Antibody mutations against UPF0102 protein HMPREF9290_1074

The surface this antibody Fv covers on its target, the Bacillota UPF0102 protein HMPREF9290_1074, consists of a helix, a neighbouring strand and nearby loops. All structures and binding changes here are computed, not measured.

Target sequence: MTTYKKTVGDFGEDLVEEYLRNKGYDILYRNFRKPFGEIDIIARIDEIVVFVEVKTRKNKYFANPSEAVTISKQQKIIKASQAYLMENDLTDSIIRFDVAEVIRVDWEINYIENAF

Starting design: VH: QVQLVESGGGVVRPGRSLRLSCAASGFTFSNRDMNWVRQAPGKGLEWVAYISSDGSDIYYRDSVKGRFTISRDDSKNTLYLQMNSLRTEDTAVYYCARNGVPIASPDIRLHYIYVWGLGTTVTVSS VL: DIVMTQSPLSLSVTPGEPASISCRSSQSLVNSYGLILLDWYLQKPGHSPQLLIYLVSLRGSGVPDRFSGSGSGTEYTLKISRVEAEDVGVYYCMQGLQFPPTFGQGTKLEIK

Backbone model:
């Protein structure tokens, strides 16, 4: 079964990409996938390659610790990042793992550098 | 393109000193953690020493503590191993070795060796 | 120190046949992020070691997909699905969890 409509997640990733570009990041790749993990957005600022996990939240007023990137998800993102760096000859980089929370009620972004 | 070239090996008698150098090229040396790893003739690999990119963390295997000193000169892209009070059991090929990609967050440390040098031979015999 | 024990210490394989090398650690190799810091290196005759597998199962740059790694807990395996003449050398596992990093004894792979 295939859908051609952009999902809420896809729209959130588009918003985060634009947010990053407006902050001076270069976008290197979107939706990098491996059997062992995946990364929503890969960007660069200065010498740092940044791996961004995009999460959508209902609103910003409720503290929701379950929206933290789980240890299992962090492990997968770290593994996928290593594969990306090897495949793209970026092993001379420093890397960072960020989380972008997209607030659905107003489509604002809560961006967390060095989230893990 | 990334390359590590060791030099300074030789044949010396026990109790003498040698200084090994490792010339690094093709990457930003100042951003990388570095190691020395050795291999005695016909034997396996043995880690010797480590220095962090900013030089603040240094570790040695127990058998060389107090005798060996690892250092780096980032302006020359060079790693050093000063080996004093050499013993016959220090006889080995010594490899300069670079860890994999550093992570900006200090909470995530991945200690795998990605780049190995060509090696330089140290022979300690009486 | 974490002791790394390999078996077998040598093996002879007919070209095209599979090979399997085991590595056992004296304790868990899991870091605080759930990553297992177990790597494999190949040292071909007359050459420096080279990274083959890291984080248990990720292949290094340029490493053919006939090489695979697996394992958990204290037991790890490197597999070669079809051995080729160029695979001759000594294979080492290494733990990177704590100082000092430690290697297994090595496994010499030869062609029959």
């Amino acid at each position: 079964m295939t859908t051609y409509k952009k999902t809420v997640g896809d729209f959130g990733e588009d918003l985060v990409e634009e947010y990053l570009r407006n902050k001076g990041y270069d976008i290197l790749y979107r939706n990098f996938r491996k059997p062992f993990g995946e990364i929503d957005i890969i960007a660069r600022i200065d010498e740092i390659v940044v791996f961004v996990e995009v999460k959508t939240r209902k609103n910003k007023y409720f503290a929701n610790p379950s929206e933290a990137v789980t240890i299992s998800k962090q492990q997968k993102i770290i593994k996928a990042s290593q594969a990306y760096l090897m495949e793209n000859d970026l092993t001379d980089s420093i890397i960072r793992f960020d989380v972008a929370e997209v607030i659905r009620v107003d489509w604002e972004i809560n961006y967390i550098e060095n989230a893990f | 393109q990334v390359q590590l070239v060791e030099s300074g090996g030789g044949v010396v008698r026990p109790g003498r000193s040698l200084r090994l150098s490792c010339a690094a090229s093709g990457f930003t040396f100042s951003n990388r953690d570095m190691n020395w790893v050795r291999q005695a003739p016909g034997k396996g690999l043995e880690w010797v020493a480590y220095i962090s990119s900013d030089g603040s963390d240094i570790y040695y295997r127990d058998s060389v503590k107090g005798r060996f000193t690892i250092s780096r000169d980032d302006s020359k892209n060079t790693l050093y191993l000063q080996m004093n009070s050499l013993r016959t059991e220090d006889t080995a090929v010594y490899y300069c070795a670079r860890n994999g990609v550093p992570i900006a967050s200090p909470d995530i440390r991945l200690h795998y060796i990605y780049v190995w040098g060509l090696g330089t031979t140290v022979t300690v015999s009486s | 120190d974490i002791v790394m024990t390999q078996s077998p210490l040598s093996l002879s394989v007919t070209p095209g046949e599979p090979a399997s090398i085991s590595c056992r650690s004296s304790q868990s190799l899991v870091n605080s992020y759930g990553l297992i810091l177990l790597d494999w290196y190949l040292q071909k005759p007359g050459h420096s070691p080279q990274l083959l597998i890291y984080l248990v199962s990720l292949r290094g740059s340029g490493v053919p997909d006939r090489f695979s790694g697996s394992g958990s807990g204290t037991e790890y395996t490197l597999k070669i699905s079809r051995v080729e003449a160029e695979d001759v050398g000594v294979y080492y596992c290494m733990q990177g969890l704590q100082f000092p990093p430690t290697f297994g004894q090595g496994t010499k792979l030869e062609i029959k």

HC and LC mark the antibody's heavy and light chains, and residues without either label belong to the target. Numbering runs sequentially along each chain. Each round mutates the working design, the best so far.

HC Ile103Leu + HC Ala104Glu changes an isoleucine resting on Ile95 and Phe97 and an alanine sharing a backbone hydrogen bond with Ile95. Does it bring stronger binding than the starting design's?

Prediction: No, binding weakens, and the pair is dropped. HC Leu103 keeps the same partners, while HC Glu104 touches Ile94 and Arg96 but loses the hydrogen bond. Poorer pairing with the strand may be responsible, though neither mutation is tested alone.

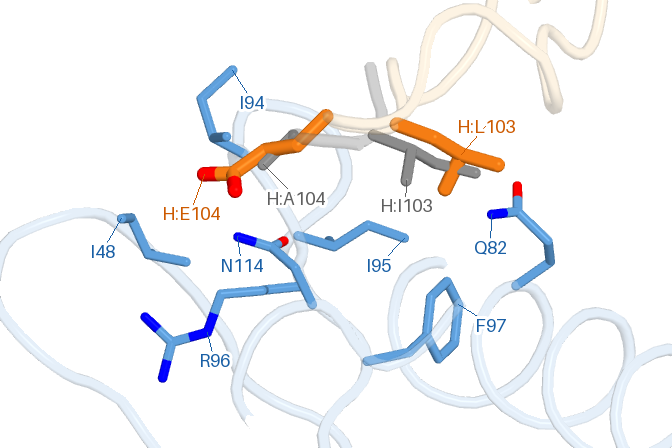
HC Ile103Leu + HC Ala104Glu near Ile94, Ile95, Arg96 and Phe97, with old side chains gray, new ones orange and target residues blue. Dashes in these pictures mark polar contacts in a single prediction; the text goes by what most predictions agree on, which may be fewer bonds.

LC Leu35 lies against Gln75, Ile78 and Lys79 on the helix. What is your call on LC Leu35Thr: keep, cut, or indifferent?

Prediction: Cut; binding worsens sharply. No reliable bound structure emerges. Threonine is probably too short and polar to cover this patch.

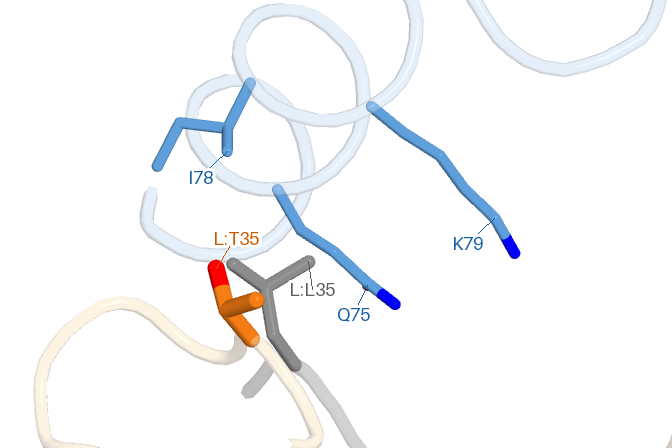
LC Leu35Thr beside Gln75, Ile78 and Lys79.

HC Arg32 forms a salt bridge with Asp92 and hydrogen-bonds to the backbone of Thr91, Asp92 and Ser93, while the LC Gly34 backbone bonds to Gln75. What would you anticipate from HC Arg32Phe + LC Gly34Leu?

Prediction: An improvement, and both join the working design. HC Phe32 rests on Asp92, and LC Leu34 on Ile71 and Gln75. HC Arg98 picks up the Thr91 backbone and HC Ala104 meets Arg96, although HC Tyr112 leaves Met86. Added packing may outweigh the lost polar bonds, but the credit belongs to the pair.

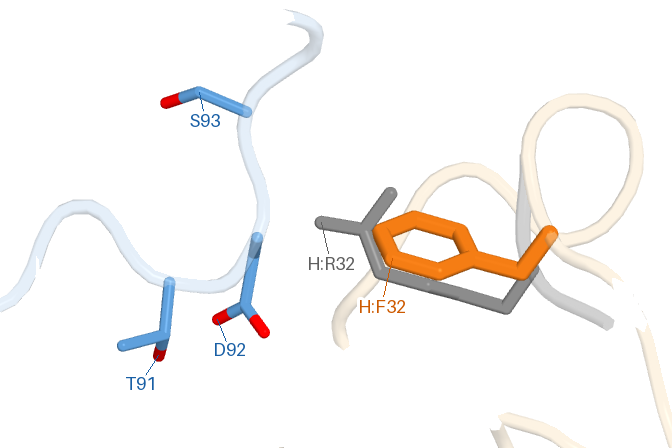
HC Arg32Phe beside Thr91, Asp92 and Ser93.

Framework residue LC Tyr54 touches Gln82 and Met86 and hydrogen-bonds to the Gln82 backbone, while LC Gly60 grazes Met86. Is LC Tyr54His + LC Gly60Phe neutral for binding?

Prediction: Yes, roughly neutral, so the working design stands. Histidine keeps both neighbours and a hydrogen bond to Gln82, apparently standing in for tyrosine. Phenylalanine settles against Met86 without evident net benefit.

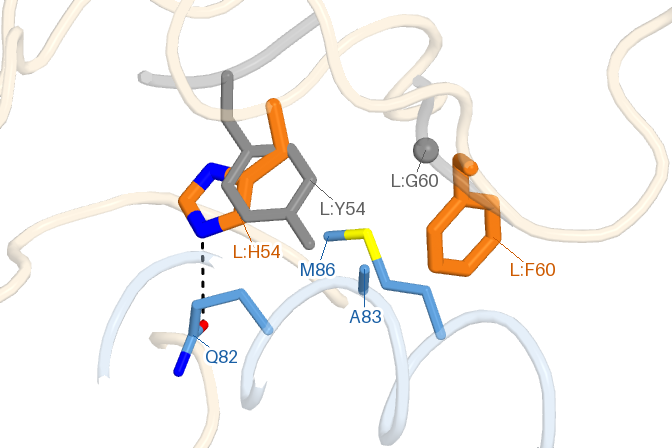
LC Tyr54His + LC Gly60Phe near Gln82, Ala83 and Met86.

Say we introduce HC Phe27Asn + HC Asn31Met, replacing residues that touch Asp92 and Ile94, respectively. Gain, loss, or no real change?

Prediction: No real change, and neither is kept. HC Asn27 has no stable contact, but HC Met31 covers Ser93 and Ile94, and HC Tyr112 regains Met86. These shifts may cancel out.

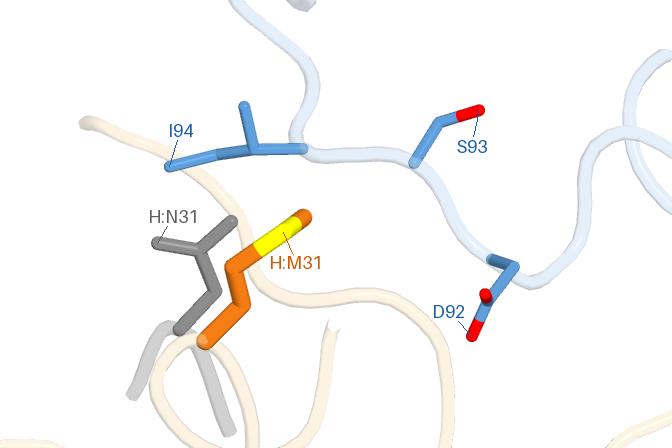
HC Asn31Met beside Asp92, Ser93 and Ile94.

LC Leu35Asp + LC Gly60Ala replaces the leucine on Gln75, Ile78 and Lys79 and the glycine near Met86. Would this variant lose grip?

Prediction: Yes, its grip would loosen greatly, and it is discarded. The complex cannot be modelled with confidence. Burying a charge against Ile78 is the likelier problem, even with Lys79 nearby, though the alanine's effect is not isolated.

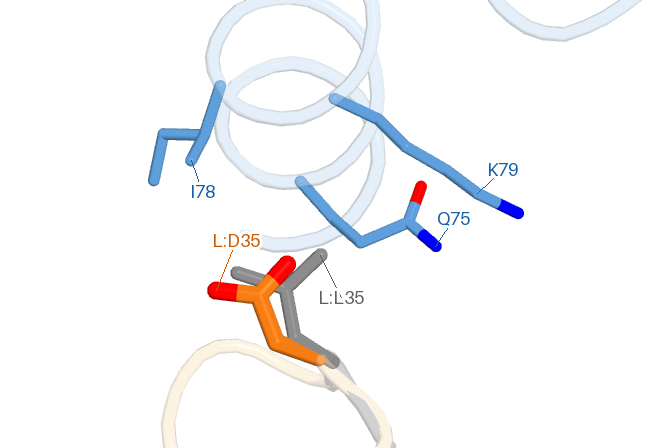
LC Leu35Asp, laid onto the earlier design's pose, near Gln75, Ile78 and Lys79.

LC Leu35Tyr puts an aromatic ring at that same helix contact. Does it strengthen binding over the working design?

Prediction: No, binding weakens greatly, so leucine stays. The antibody's placement becomes uncertain. A bulky ring with a polar hydroxyl may fit poorly here.

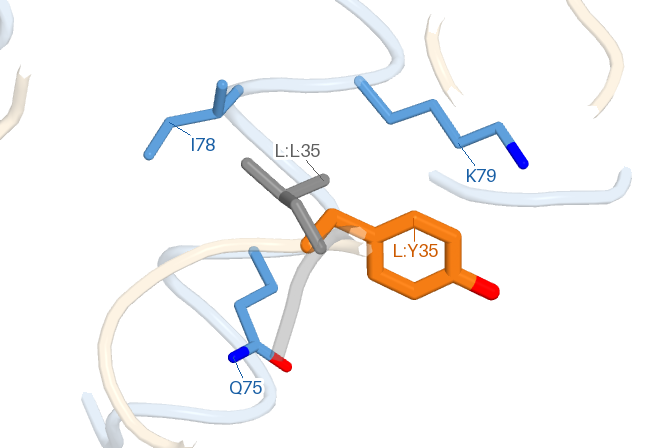
LC Leu35Tyr beside Gln75, Ile78 and Lys79.

LC Leu35Asn + LC Leu58Ser changes that leucine and another, which lies on Phe36 and Lys79. Keep, cut, or indifferent?

Prediction: Cut; binding is far worse. Asparagine hydrogen-bonds to the Gln75 backbone, serine only brushes Phe36 and Lys79, and HC Arg98 loses its bond to Thr91. The new polar bond seems a poor exchange for the leucines' packing.

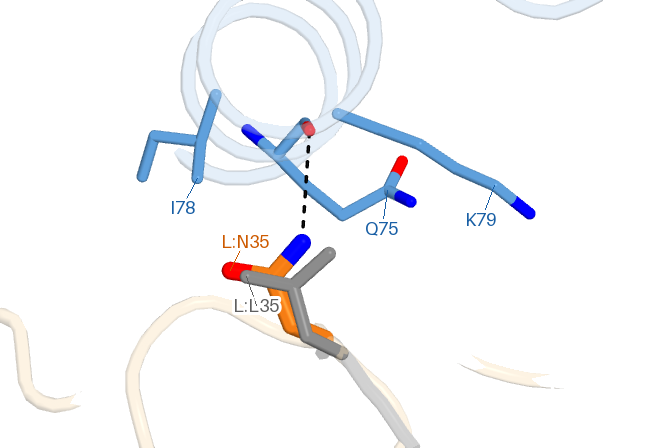
LC Leu35Asn beside Gln75, Ile78 and Lys79.

HC Tyr114 sits against Met86 and Thr91, where the helix gives way to a loop. If you tried HC Tyr114Asp, what would you expect?

Prediction: A steep decline, and the mutation is rejected. There is no dependable bound structure, but a short, charged side chain probably suits the nonpolar Met86 badly.

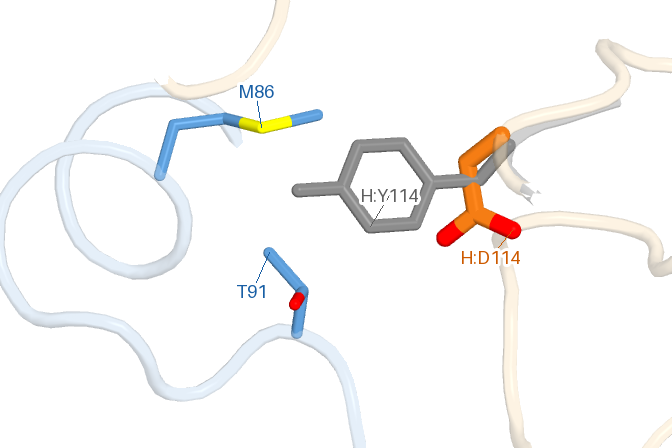
HC Tyr114Asp, laid onto the earlier design's pose, near Met86 and Thr91.

Is HC Tyr114Leu, replacing the same tyrosine on Met86 and Thr91, a neutral change?

Prediction: No, it is beneficial and enters the working design. Leucine touches the same residues, so contacts alone do not explain the gain. A compact nonpolar side chain may simply fit more comfortably.

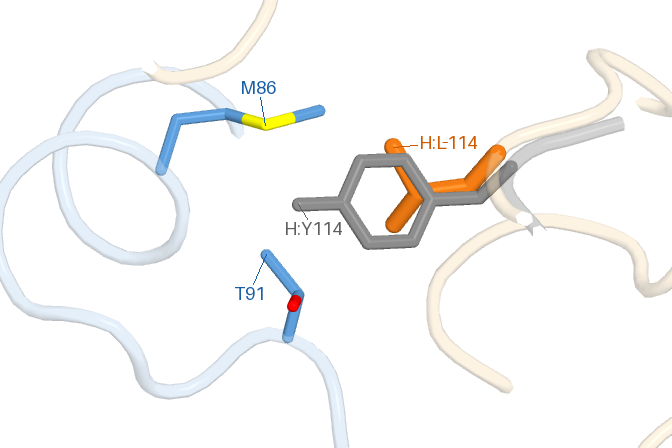
HC Tyr114Leu beside Met86 and Thr91.

Say we make LC Leu35Phe, where the leucine now rests on Gln75 and Ile78. Gain, loss, or no real change?

Prediction: Loss, so leucine remains. The ring touches both residues plus Lys79, and the LC Leu34 backbone bonds to Gln75. However, HC Pro102 loses Ser93, Ile94 and its backbone bond with Ile95. Extra bulk at the helix may shift the heavy chain on the strand.

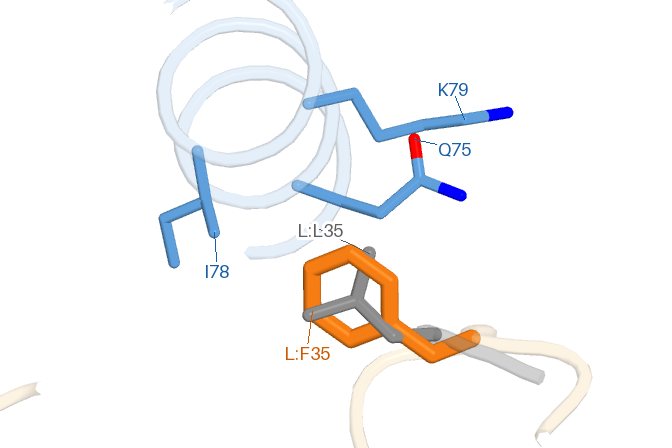
LC Leu35Phe beside Gln75, Ile78 and Lys79.

HC Leu110 contacts Gln82, and LC Leu58 contacts Phe36 and Lys79. Would HC Leu110Val + LC Leu58Lys lose grip on the target?

Prediction: Yes, its grip would loosen severely, and both leucines stay. No trustworthy complex emerges. Lysine could repel Lys79, valine could fall short of Gln82, or both.

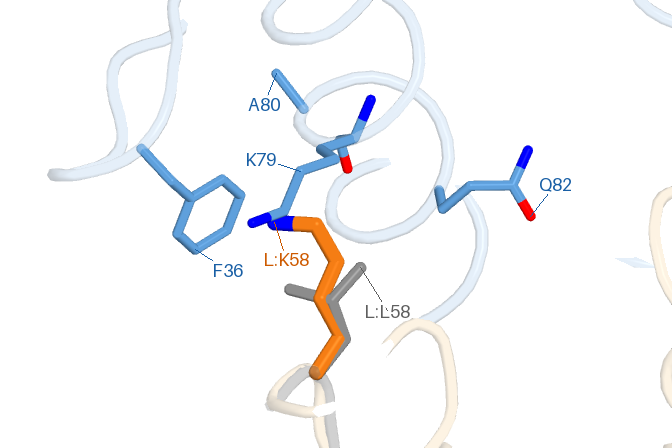
LC Leu58Lys, laid onto the earlier design's pose, near Phe36, Lys79 and Gln82.

LC Tyr33 covers Ile71 and Ile78. Does LC Tyr33Ile bring about stronger binding?

Prediction: No, binding weakens, and tyrosine is retained. Isoleucine merely skims the helix. Although the LC Leu34 backbone gains a bond to Gln75, HC Pro102 loses Ser93 and HC Ile108 loses Phe97. The ring's reach seems to matter.

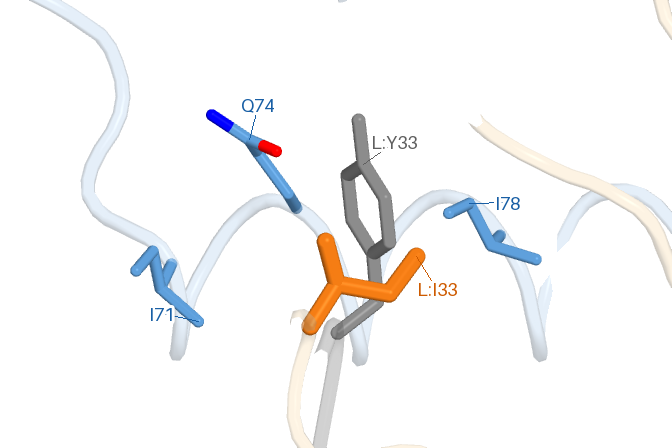
LC Tyr33Ile beside Ile71, Gln74 and Ile78.

HC Ser105 makes only glancing contact with Asn114 and Phe116. What is your call on HC Ser105Asn: keep, cut, or indifferent?

Prediction: Keep; binding improves. Asparagine settles on Phe116, probably thanks to its extra length. Elsewhere, LC Ser57 gains a hydrogen bond to Lys79 and LC Ser61 meets Met86, which may also help.

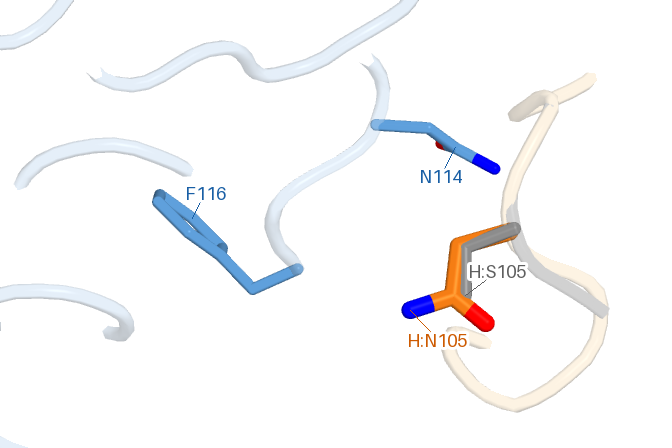
HC Ser105Asn beside Asn114 and Phe116.

HC Ala104 pairs with the Ile95 backbone and touches Arg96, while LC Ser57 hydrogen-bonds to Lys79. What would you anticipate from HC Ala104Val + LC Ser57Asp?

Prediction: An improvement, and both are carried forward. Valine, well suited to strands, preserves alanine's contacts and adds Ile94, which HC Asn31 releases. Aspartate forms a salt bridge with Lys79. Either mutation, or both, could account for the gain.

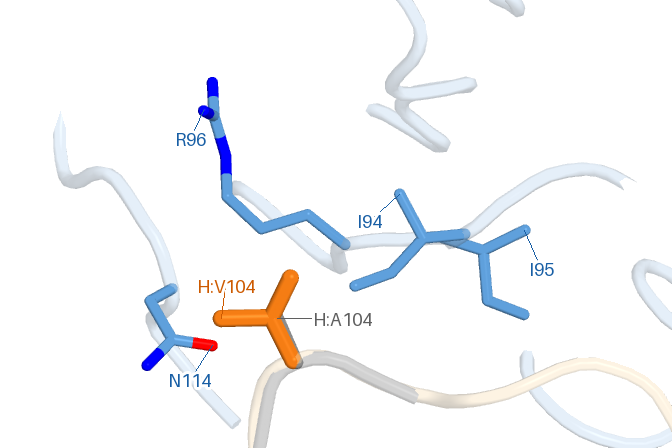
HC Ala104Val beside Ile94, Ile95, Arg96 and Asn114.

LC Tyr54Phe + LC Gly60Asn alters the tyrosine on Gln82 and Met86 and the glycine grazing Met86. Is it neutral?

Prediction: Yes, about neutral, and it is not adopted. Phenylalanine keeps the packing without the bond to the Gln82 backbone, and asparagine hardly reaches Met86. HC Tyr112 regains Met86 and LC Ser61 bonds to Asp89, perhaps compensating.

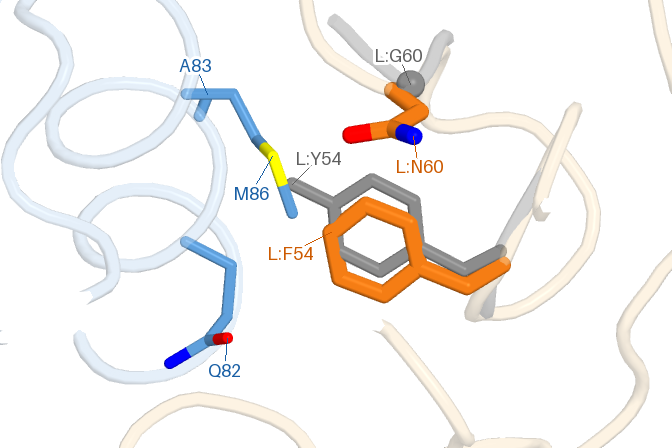
LC Tyr54Phe + LC Gly60Asn near Gln82, Ala83 and Met86.

Say we engineer HC Arg98Ser, replacing an arginine that hydrogen-bonds to the Thr91 backbone and forms a salt bridge with Asp92. Gain, loss, or no real change?

Prediction: No real change, so arginine stays. Serine makes no lasting contact, HC Val101 loses Ile95 and HC Val104 loses Ile94. However, HC Thr28 hydrogen-bonds to Asp92 and HC Asn31 returns to Ile94, possibly making up the difference.

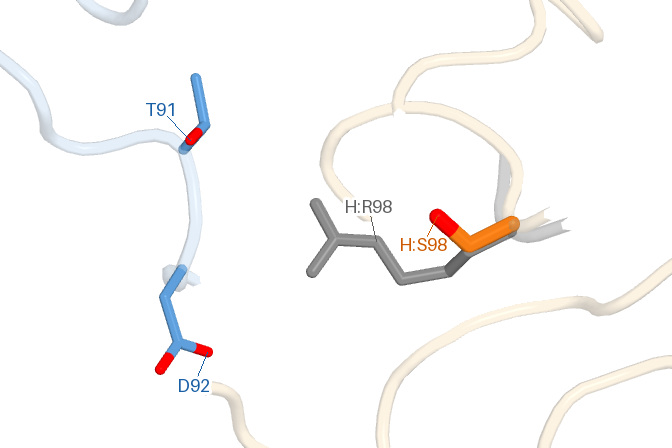
HC Arg98Ser beside Thr91 and Asp92.

The best design overall carries HC Arg32Phe + HC Ala104Val + HC Ser105Asn + HC Tyr114Leu + LC Gly34Leu + LC Ser57Asp. It is predicted to bind far better than the start, with a confidently modelled interface.

Final design: VH: QVQLVESGGGVVRPGRSLRLSCAASGFTFSNFDMNWVRQAPGKGLEWVAYISSDGSDIYYRDSVKGRFTISRDDSKNTLYLQMNSLRTEDTAVYYCARNGVPIVNPDIRLHYILVWGLGTTVTVSS VL: DIVMTQSPLSLSVTPGEPASISCRSSQSLVNSYLLILLDWYLQKPGHSPQLLIYLVDLRGSGVPDRFSGSGSGTEYTLKISRVEAEDVGVYYCMQGLQFPPTFGQGTKLEIK

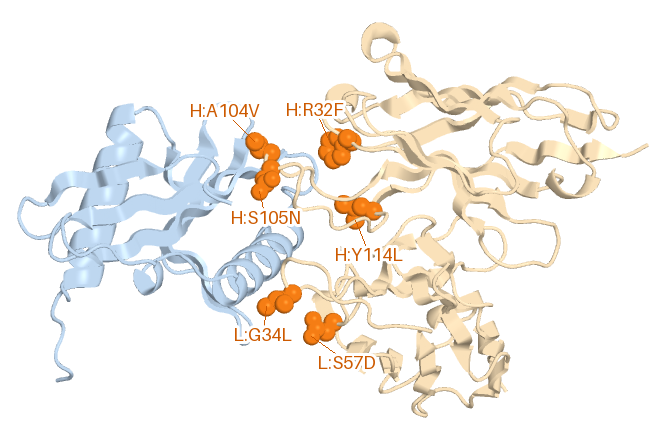
The whole final complex, with the target pale blue, the binder pale orange and side chains that differ from the start as orange spheres.

Along the target's helix, the predictions favor well-fitted nonpolar side chains. Leucine at LC 35 outperforms every smaller, polar or aromatic replacement tried, tyrosine beats isoleucine at LC 33, and leucine beats tyrosine and especially aspartate at HC 114. Paired mutations also support leucines at LC 34, LC 58 and HC 110, and an aspartate at LC 57 facing Lys79.

Along the strand, they favor backbone pairing of HC 102 and HC 104 with Ile95, a small nonpolar residue such as valine at HC 104, and asparagine at HC 105 reaching Phe116. Salt bridges to Asp92 appear replaceable, with phenylalanine serving at HC 32, and LC 54 tolerates other rings. The predictions argue against placing charge on the helix's nonpolar patches, putting lysine beside Lys79, or adding bulk that disturbs the pairing with Ile95.